An arginine on a strand of small ribosomal subunit protein uS17 stands out at this binding site, offering a charge, hydrogen bonds and a long flank to pack against. Valines, a leucine and several other charged residues make up much of the remaining surface.

The target's sequence: MAIKERVGLVVSDKMQKTVVVAIENRAPHPKYGKIVVKTRRYKAHDEDNKCKVGDRVRIQETRPLSKTKRWQVAEILNTKA

The starting design, a 74-residue minibinder: SEELERKIYLAAYYFIMLTDHFRAHGGRVAPADARRLKAAARDARQLIPELEAAGADDYSEMFRALREMIRRVL

This is the structural model for those sequences.
């Protein structure tokens, strides 16, 4: 079964067992008096609370864990020094 | 609000840009990218207080980390 995966950076770790991961889609983001931002944010389950802001993570789509949480952290790719 | 969400998106964009750059360049600003990174850092420096005043507290650790990177660029 093919599972959707995304790679991004943790931008919030304030929630128990949940992180917010920001994923940049390729699009221009210059500030010219007009904001065009393709940075999407995803809530991902972090069962052991191991992710910290700045960690690059791989997240996998999963069945809904809550109304807004449909992803889980599959792998921490880089840890913050 | 729509304005707050746009500012959070932009802050996250600058956070990703600077984080990726420093990890790719051993914690340094590459000379070829210095102008672009300094422009991004100045924008982010203005943006963070606006987001804090608007109550974007969920992202406070990102703001702290972003401020640290801004200091290293500017």
């Amino acid at each position: 079964m093919a599972i959707k995966e995304r790679v991004g950076l943790v931008v919030s770790d304030k929630m128990q067992k949940t992180v917010v991961v920001a994923i940049e889609n390729r699009a221009p983001h210059p500030k010219y008096g007009k904001i065009v931002v393709k940075t999407r944010r995803y809530k991902a389950h972090d069962e052991d609370n191991k992710c910290k802001v700045g960690d690059r993570v791989r997240i996998q789509e999963t069945r809904p864990l809550s109304k807004t949480k449909r992803w889980q952290v599959a792998e921490i790719l880089n840890t913050k020094a | 609000s729509e304005e707050l969400e746009r500012k959070i998106y932009l802050a996250a964009y600058y956070f990703i840009m600077l984080t990726d750059h420093f990890r790719a360049h051993g914690g340094r600003v590459a000379p070829a990218d210095a102008r672009r990174l300094k422009a991004a850092a100045r924008d982010a420096r203005q943006l963070i207080p606006e987001l804090e005043a608007a109550g974007a507290d969920d992202y406070s650790e990102m703001f702290r980390a972003l401020r640290e990177m801004i200091r290293r660029v500017l």

All structures and changes in binding here are predicted, not measured. Each round makes one mutation in the reference, the best binder so far.

If Asp20Trp were the only difference from the starting reference, would binding remain the same?

No, it is predicted to decrease. Asp20, on the binder's first helix, forms a salt bridge with target Arg56. Tryptophan is bulky and uncharged, which may explain why the variant has no reliable pose.

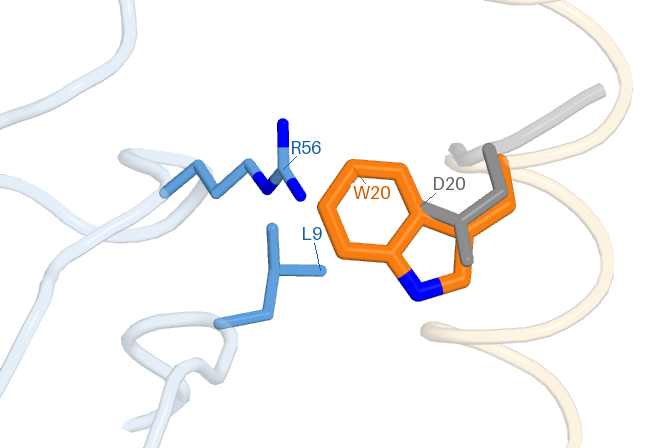
Asp20Trp beside target Leu9 and Arg56, with the old side chain gray, the new one orange and target residues blue. Only one of the repeated predictions is pictured each time, with dashes for its possible hydrogen bonds; only those that persist from model to model count as bonds in the text.

Where does the Glu61Asp variant land relative to the reference?

Far below it, by prediction. Glu61, on the binder's third helix, rests against target Val53. Aspartate keeps the charge but is one carbon shorter, perhaps too short for that contact, and the binder's placement becomes uncertain.

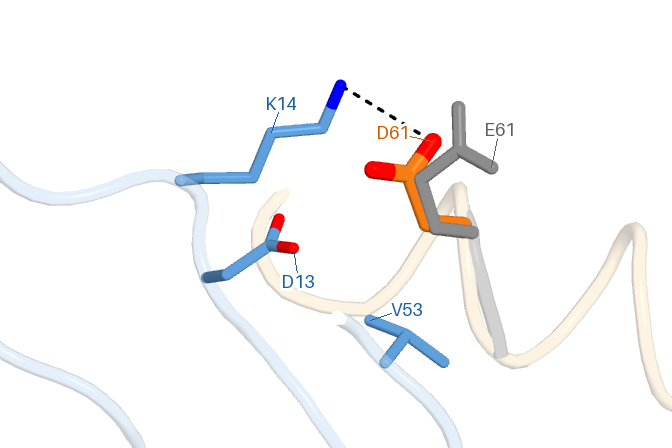
Glu61Asp with target Asp13, Lys14 and Val53.

Gain, loss or no change from Arg64Glu?

A predicted loss. Arg64, on the binder's third helix, sits near the like charge of target Lys80, so an acid might seem helpful. Yet no convincing complex emerges, and the contacts do not explain why.

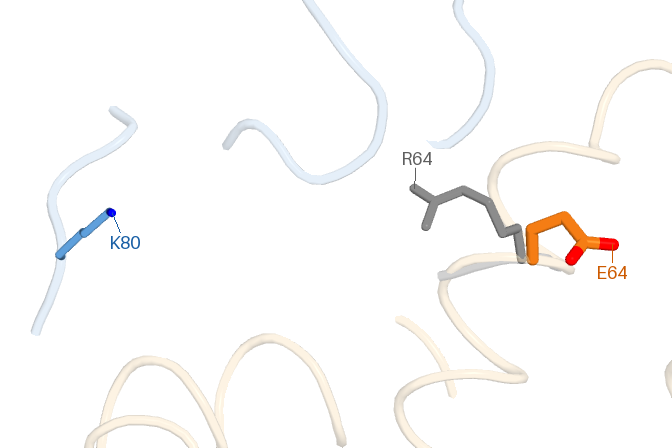
Arg64Glu near target Lys80.

If Met69Phe were the only change, would binding remain the same?

Yes, it is expected to stay about level. Neither side chain at this third-helix position makes lasting contact with the target, and the reference keeps methionine.

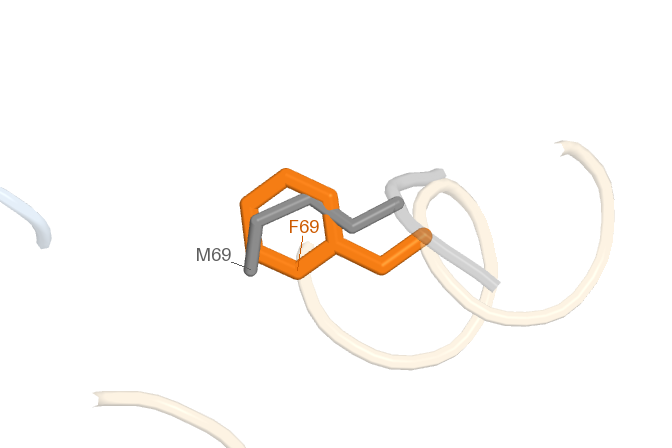
Met69Phe, with no target residue close enough to draw.

Where does Ile16Gly land relative to the reference?

It is computed to fall far below. Ile16, on the binder's first helix, covers target Leu9 and Ala22. Glycine removes that nonpolar cover and tends to loosen helices, either of which could leave the pose unsettled.

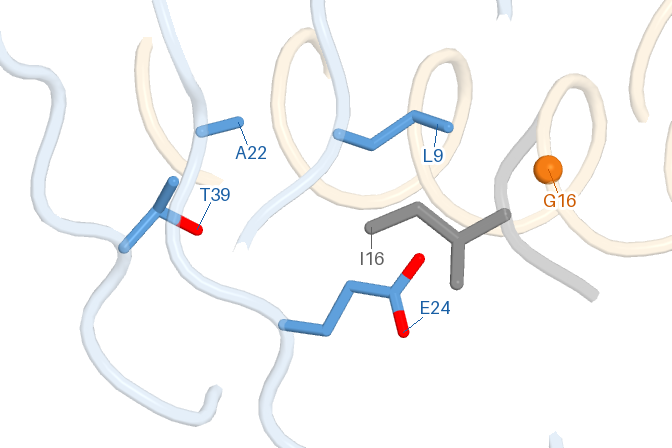
Ile16Gly with target Leu9, Ala22, Glu24 and Thr39.

Gain, loss or no change from Ala65Gln?

A predicted gain. Ala65, on the binder's third helix, has no steady partner. Glutamine lies against target Val53 and hydrogen-bonds to its backbone, so its added length and amide probably both help. Ala65Gln is carried forward in the new reference.

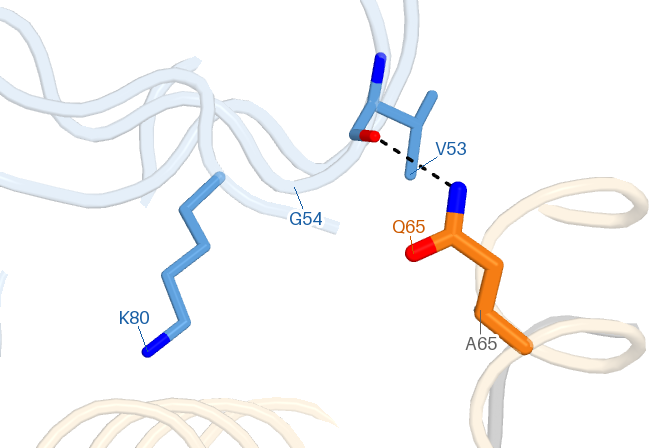
Ala65Gln with target Val53, Gly54 and Lys80.

With Tyr9Arg as the only difference, would binding hold steady?

No, it is predicted to drop sharply. Tyr9, on the binder's first helix, meets target Thr39 through packing and a backbone hydrogen bond. The variant cannot be placed reliably, possibly because arginine lacks the ring and brings positive charge near target Arg41.

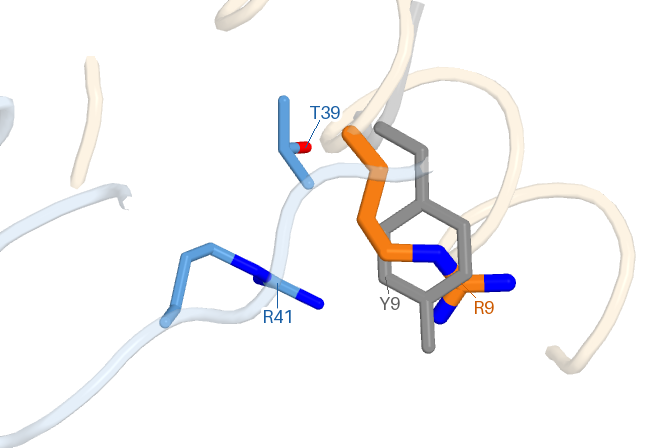
Tyr9Arg laid onto the earlier design's pose, with target Thr39 and Arg41.

Where does Tyr59Arg land relative to the reference?

Far below it in the predictions. Tyr59, in a binder loop, nestles against target Val11, Ser12 and Arg41 and hydrogen-bonds to that arginine. Trading the ring for a like charge beside Arg41 plausibly explains why no clear pose remains.

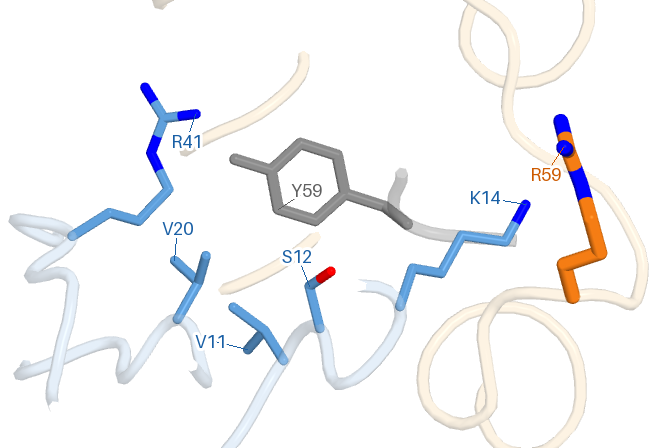
Tyr59Arg laid onto the earlier design's pose, with target Val11, Ser12, Lys14, Val20 and Arg41.

Gain, loss or no change from Tyr13Lys?

A computed gain. Tyr13, on the binder's first helix, leans on target Glu24 and Val37, whereas lysine only grazes target Thr39. Reduced contact does not explain the improvement, though attraction to the acidic Glu24 may contribute. Tyr13Lys joins Ala65Gln in the reference.

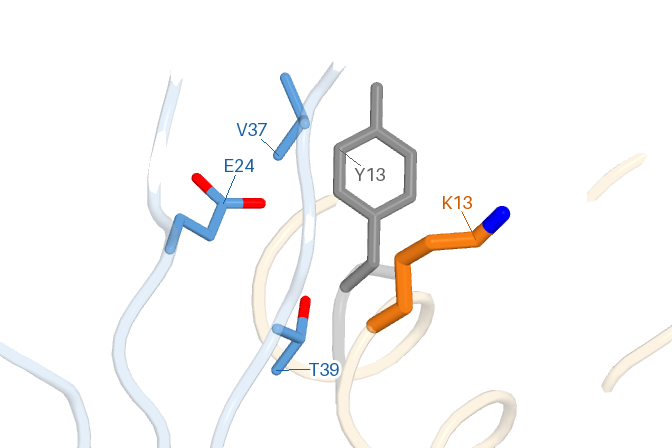
Tyr13Lys with target Glu24, Val37 and Thr39.

If Phe15Tyr were the only difference, would binding remain the same?

No, a large decrease is predicted. Phe15, on the binder's first helix, sits among target Leu9, Val11, Val53 and Gly54. Tyrosine gains a hydrogen bond to the Gly54 backbone but packs only against Val11, and binder Gln65 loses its packing on Val53. Accommodating the hydroxyl seems to spoil a close nonpolar fit.

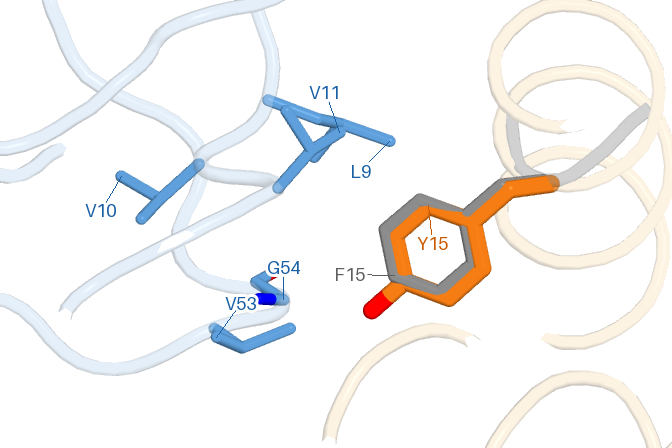
Phe15Tyr with target Leu9, Val10, Val11, Val53 and Gly54.

Where does Ile16Glu land relative to the reference?

Far below it, as modelled. Binder Ile16 now touches target Leu9, Ala22 and Glu24. Glutamate would put a charge on nonpolar surface beside another acid, and it yields no dependable pose. Together with the glycine round, this suggests a need for nonpolar bulk.

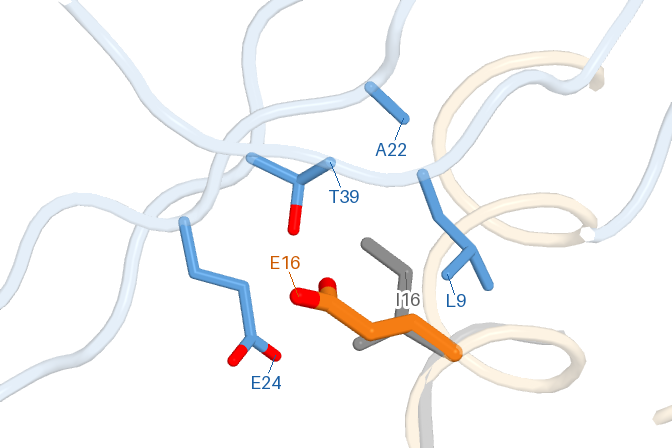
Ile16Glu laid onto the earlier design's pose, with target Leu9, Ala22, Glu24 and Thr39.

Gain, loss or no change from Asp58Trp?

A predicted loss. This binder loop position keeps its backbone hydrogen bond to target Ser12, and tryptophan adds contact with target Lys14 and Met15. However, binder Phe15 loses touch with target Leu9, so the new packing may come at the expense of a more valuable contact.

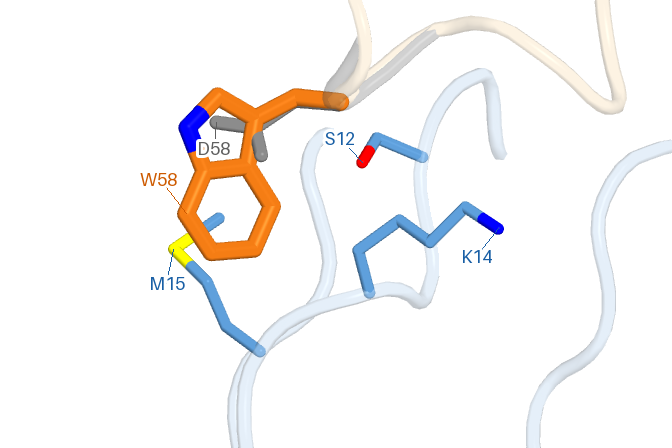
Asp58Trp with target Ser12, Lys14 and Met15.

Would binding stay the same with Glu61Lys alone?

No, it is expected to fall steeply. Binder Glu61 lies against target Val53, while the lysine variant has no trustworthy pose. Since aspartate also fares badly, the position may need both glutamate's reach and its negative charge.

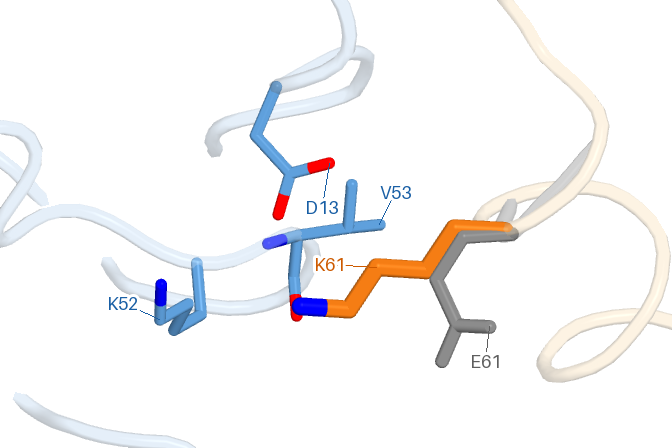
Glu61Lys laid onto the earlier design's pose, with target Asp13, Lys52 and Val53.

Where does Phe15Gln land relative to the reference?

The prediction puts it far below. A flexible polar side chain replaces the ring that spans target Leu9, Val11, Val53 and Gly54. It probably covers this greasy patch poorly, and the binder's position is left in doubt.

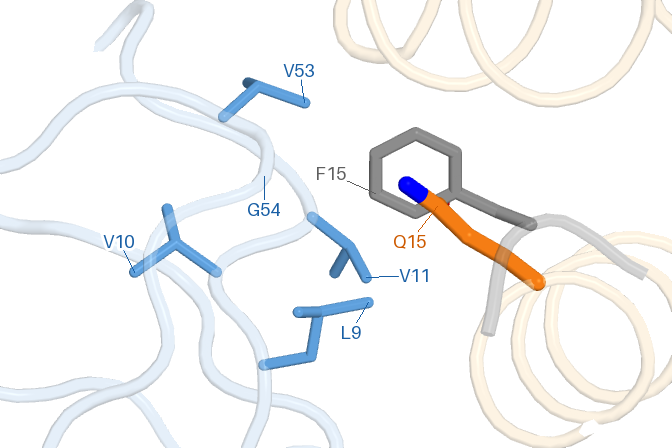
Phe15Gln with target Leu9, Val10, Val11, Val53 and Gly54.

Gain, loss or no change from Phe15Asp?

A large predicted loss, with no well-defined complex. Aspartate is likely too short to span the same target patch, and burying its charge there would be costly.

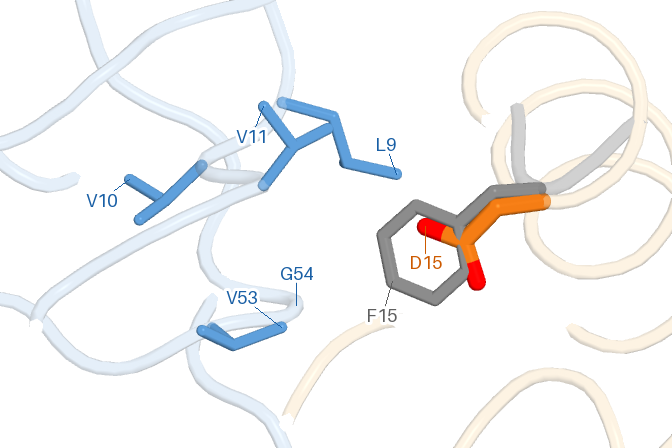
Phe15Asp laid onto the earlier design's pose, with target Leu9, Val10, Val11, Val53 and Gly54.

If Asp57Glu were the only difference, would binding remain the same?

Yes, predicted binding is about the same. Either acid in this binder loop merely brushes target Lys14, so length appears to matter little. The reference keeps aspartate.

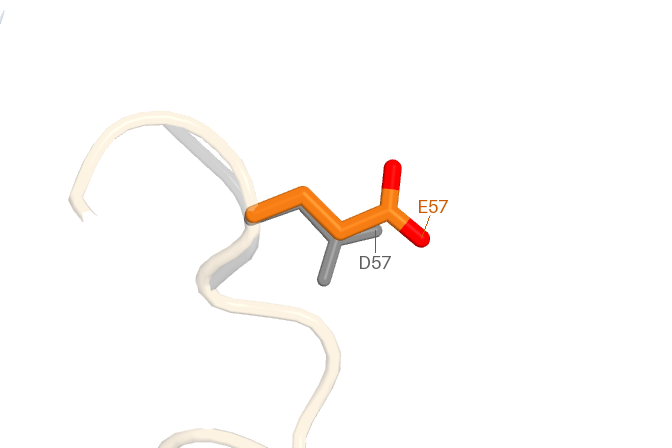
Asp57Glu, with no target residue near enough to draw.

Where does Asp20Glu land relative to the reference?

On par, by computation. Glutamate preserves the salt bridge to target Arg56, touches target Leu9 and no longer sits close to the like charge of target Glu24. Set beside the tryptophan round, this suggests the salt bridge is what counts. The reference retains Asp20.

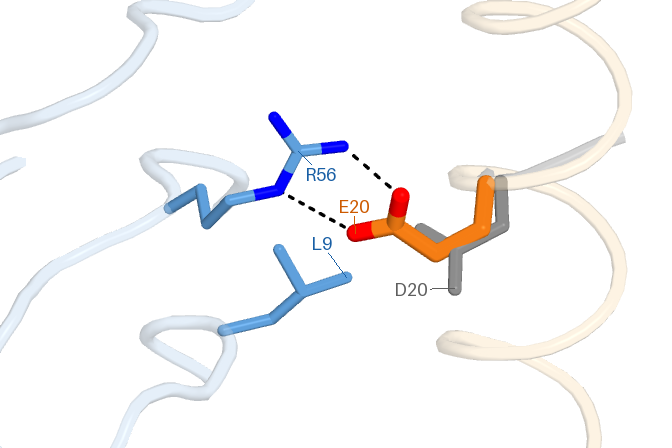
Asp20Glu with target Leu9 and Arg56.

Gain, loss or no change from Thr19Phe?

A large modelled loss. Thr19, on the binder's first helix, tucks against target Leu9. The variant finds no settled pose, perhaps because a phenyl ring overfills the space.

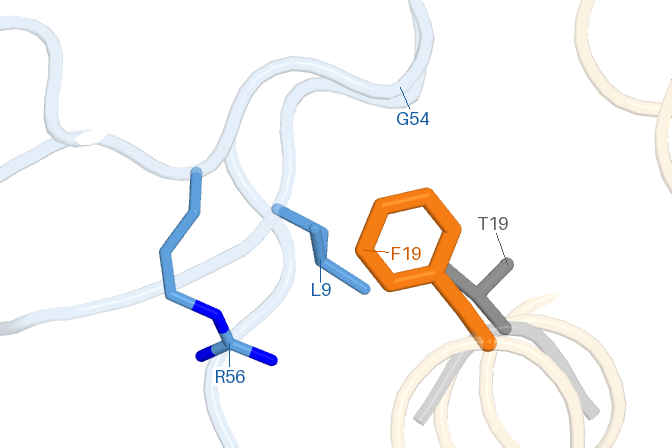
Thr19Phe with target Leu9, Gly54 and Arg56.

With Ala12Leu as the only change, would binding remain the same?

No, it is predicted to decrease greatly. Ala12, on the binder's first helix, lightly touches target Val11, Ala22 and Thr39. Leucine gives no credible pose, which suggests that those light contacts mark a tight gap with little room to fill.

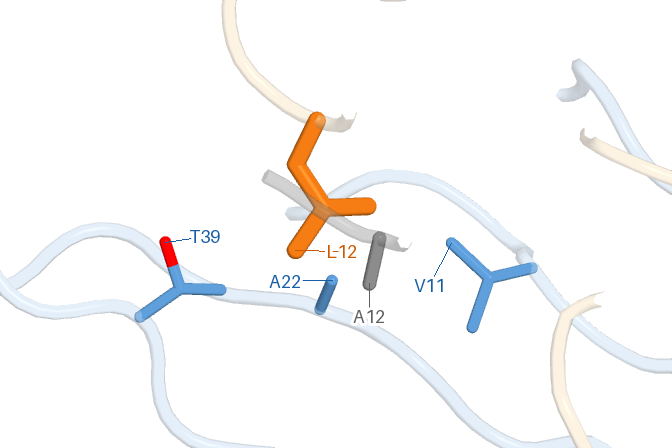
Ala12Leu with target Val11, Ala22 and Thr39.

The best design overall carries Tyr13Lys and Ala65Gln. It is predicted to be far better than the start, and its interface is modelled with confidence.

Its sequence: SEELERKIYLAAKYFIMLTDHFRAHGGRVAPADARRLKAAARDARQLIPELEAAGADDYSEMFRQLREMIRRVL

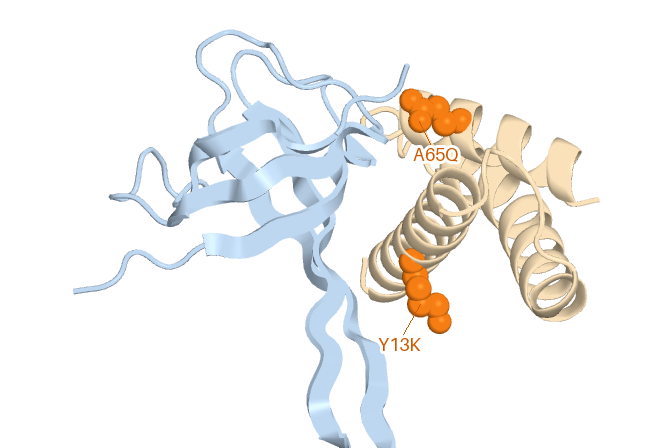
The final complex, with the target pale blue, the binder pale orange and the side chains from Tyr13Lys and Ala65Gln as orange spheres.

What does this target want from a binder?

The predictions favor a closely fitted nonpolar center, with binder Phe15 over target Leu9, Val11, Val53 and Gly54, and binder Ile16 over target Leu9 and Ala22. They also favor tyrosines at binder positions 9 and 59, against target Thr39 and Arg41 respectively.

Around that center, they prefer an acid at binder position 20 for target Arg56, glutamate at 61 against target Val53, and glutamine at 65 to reach that valine's backbone. Lysine is favored over tyrosine at binder position 13, and arginine over glutamate at 64, for less evident reasons. Binder positions 57 and 69 tolerate the swaps tried.

The predictions argue against bulky side chains at binder positions 12, 19 and 58, added polarity at 15, glycine or an acid at 16, and positive charge at 9, 59 or 61. Even a mutation that adds a contact is disfavored here when it disturbs the packing at binder position 15.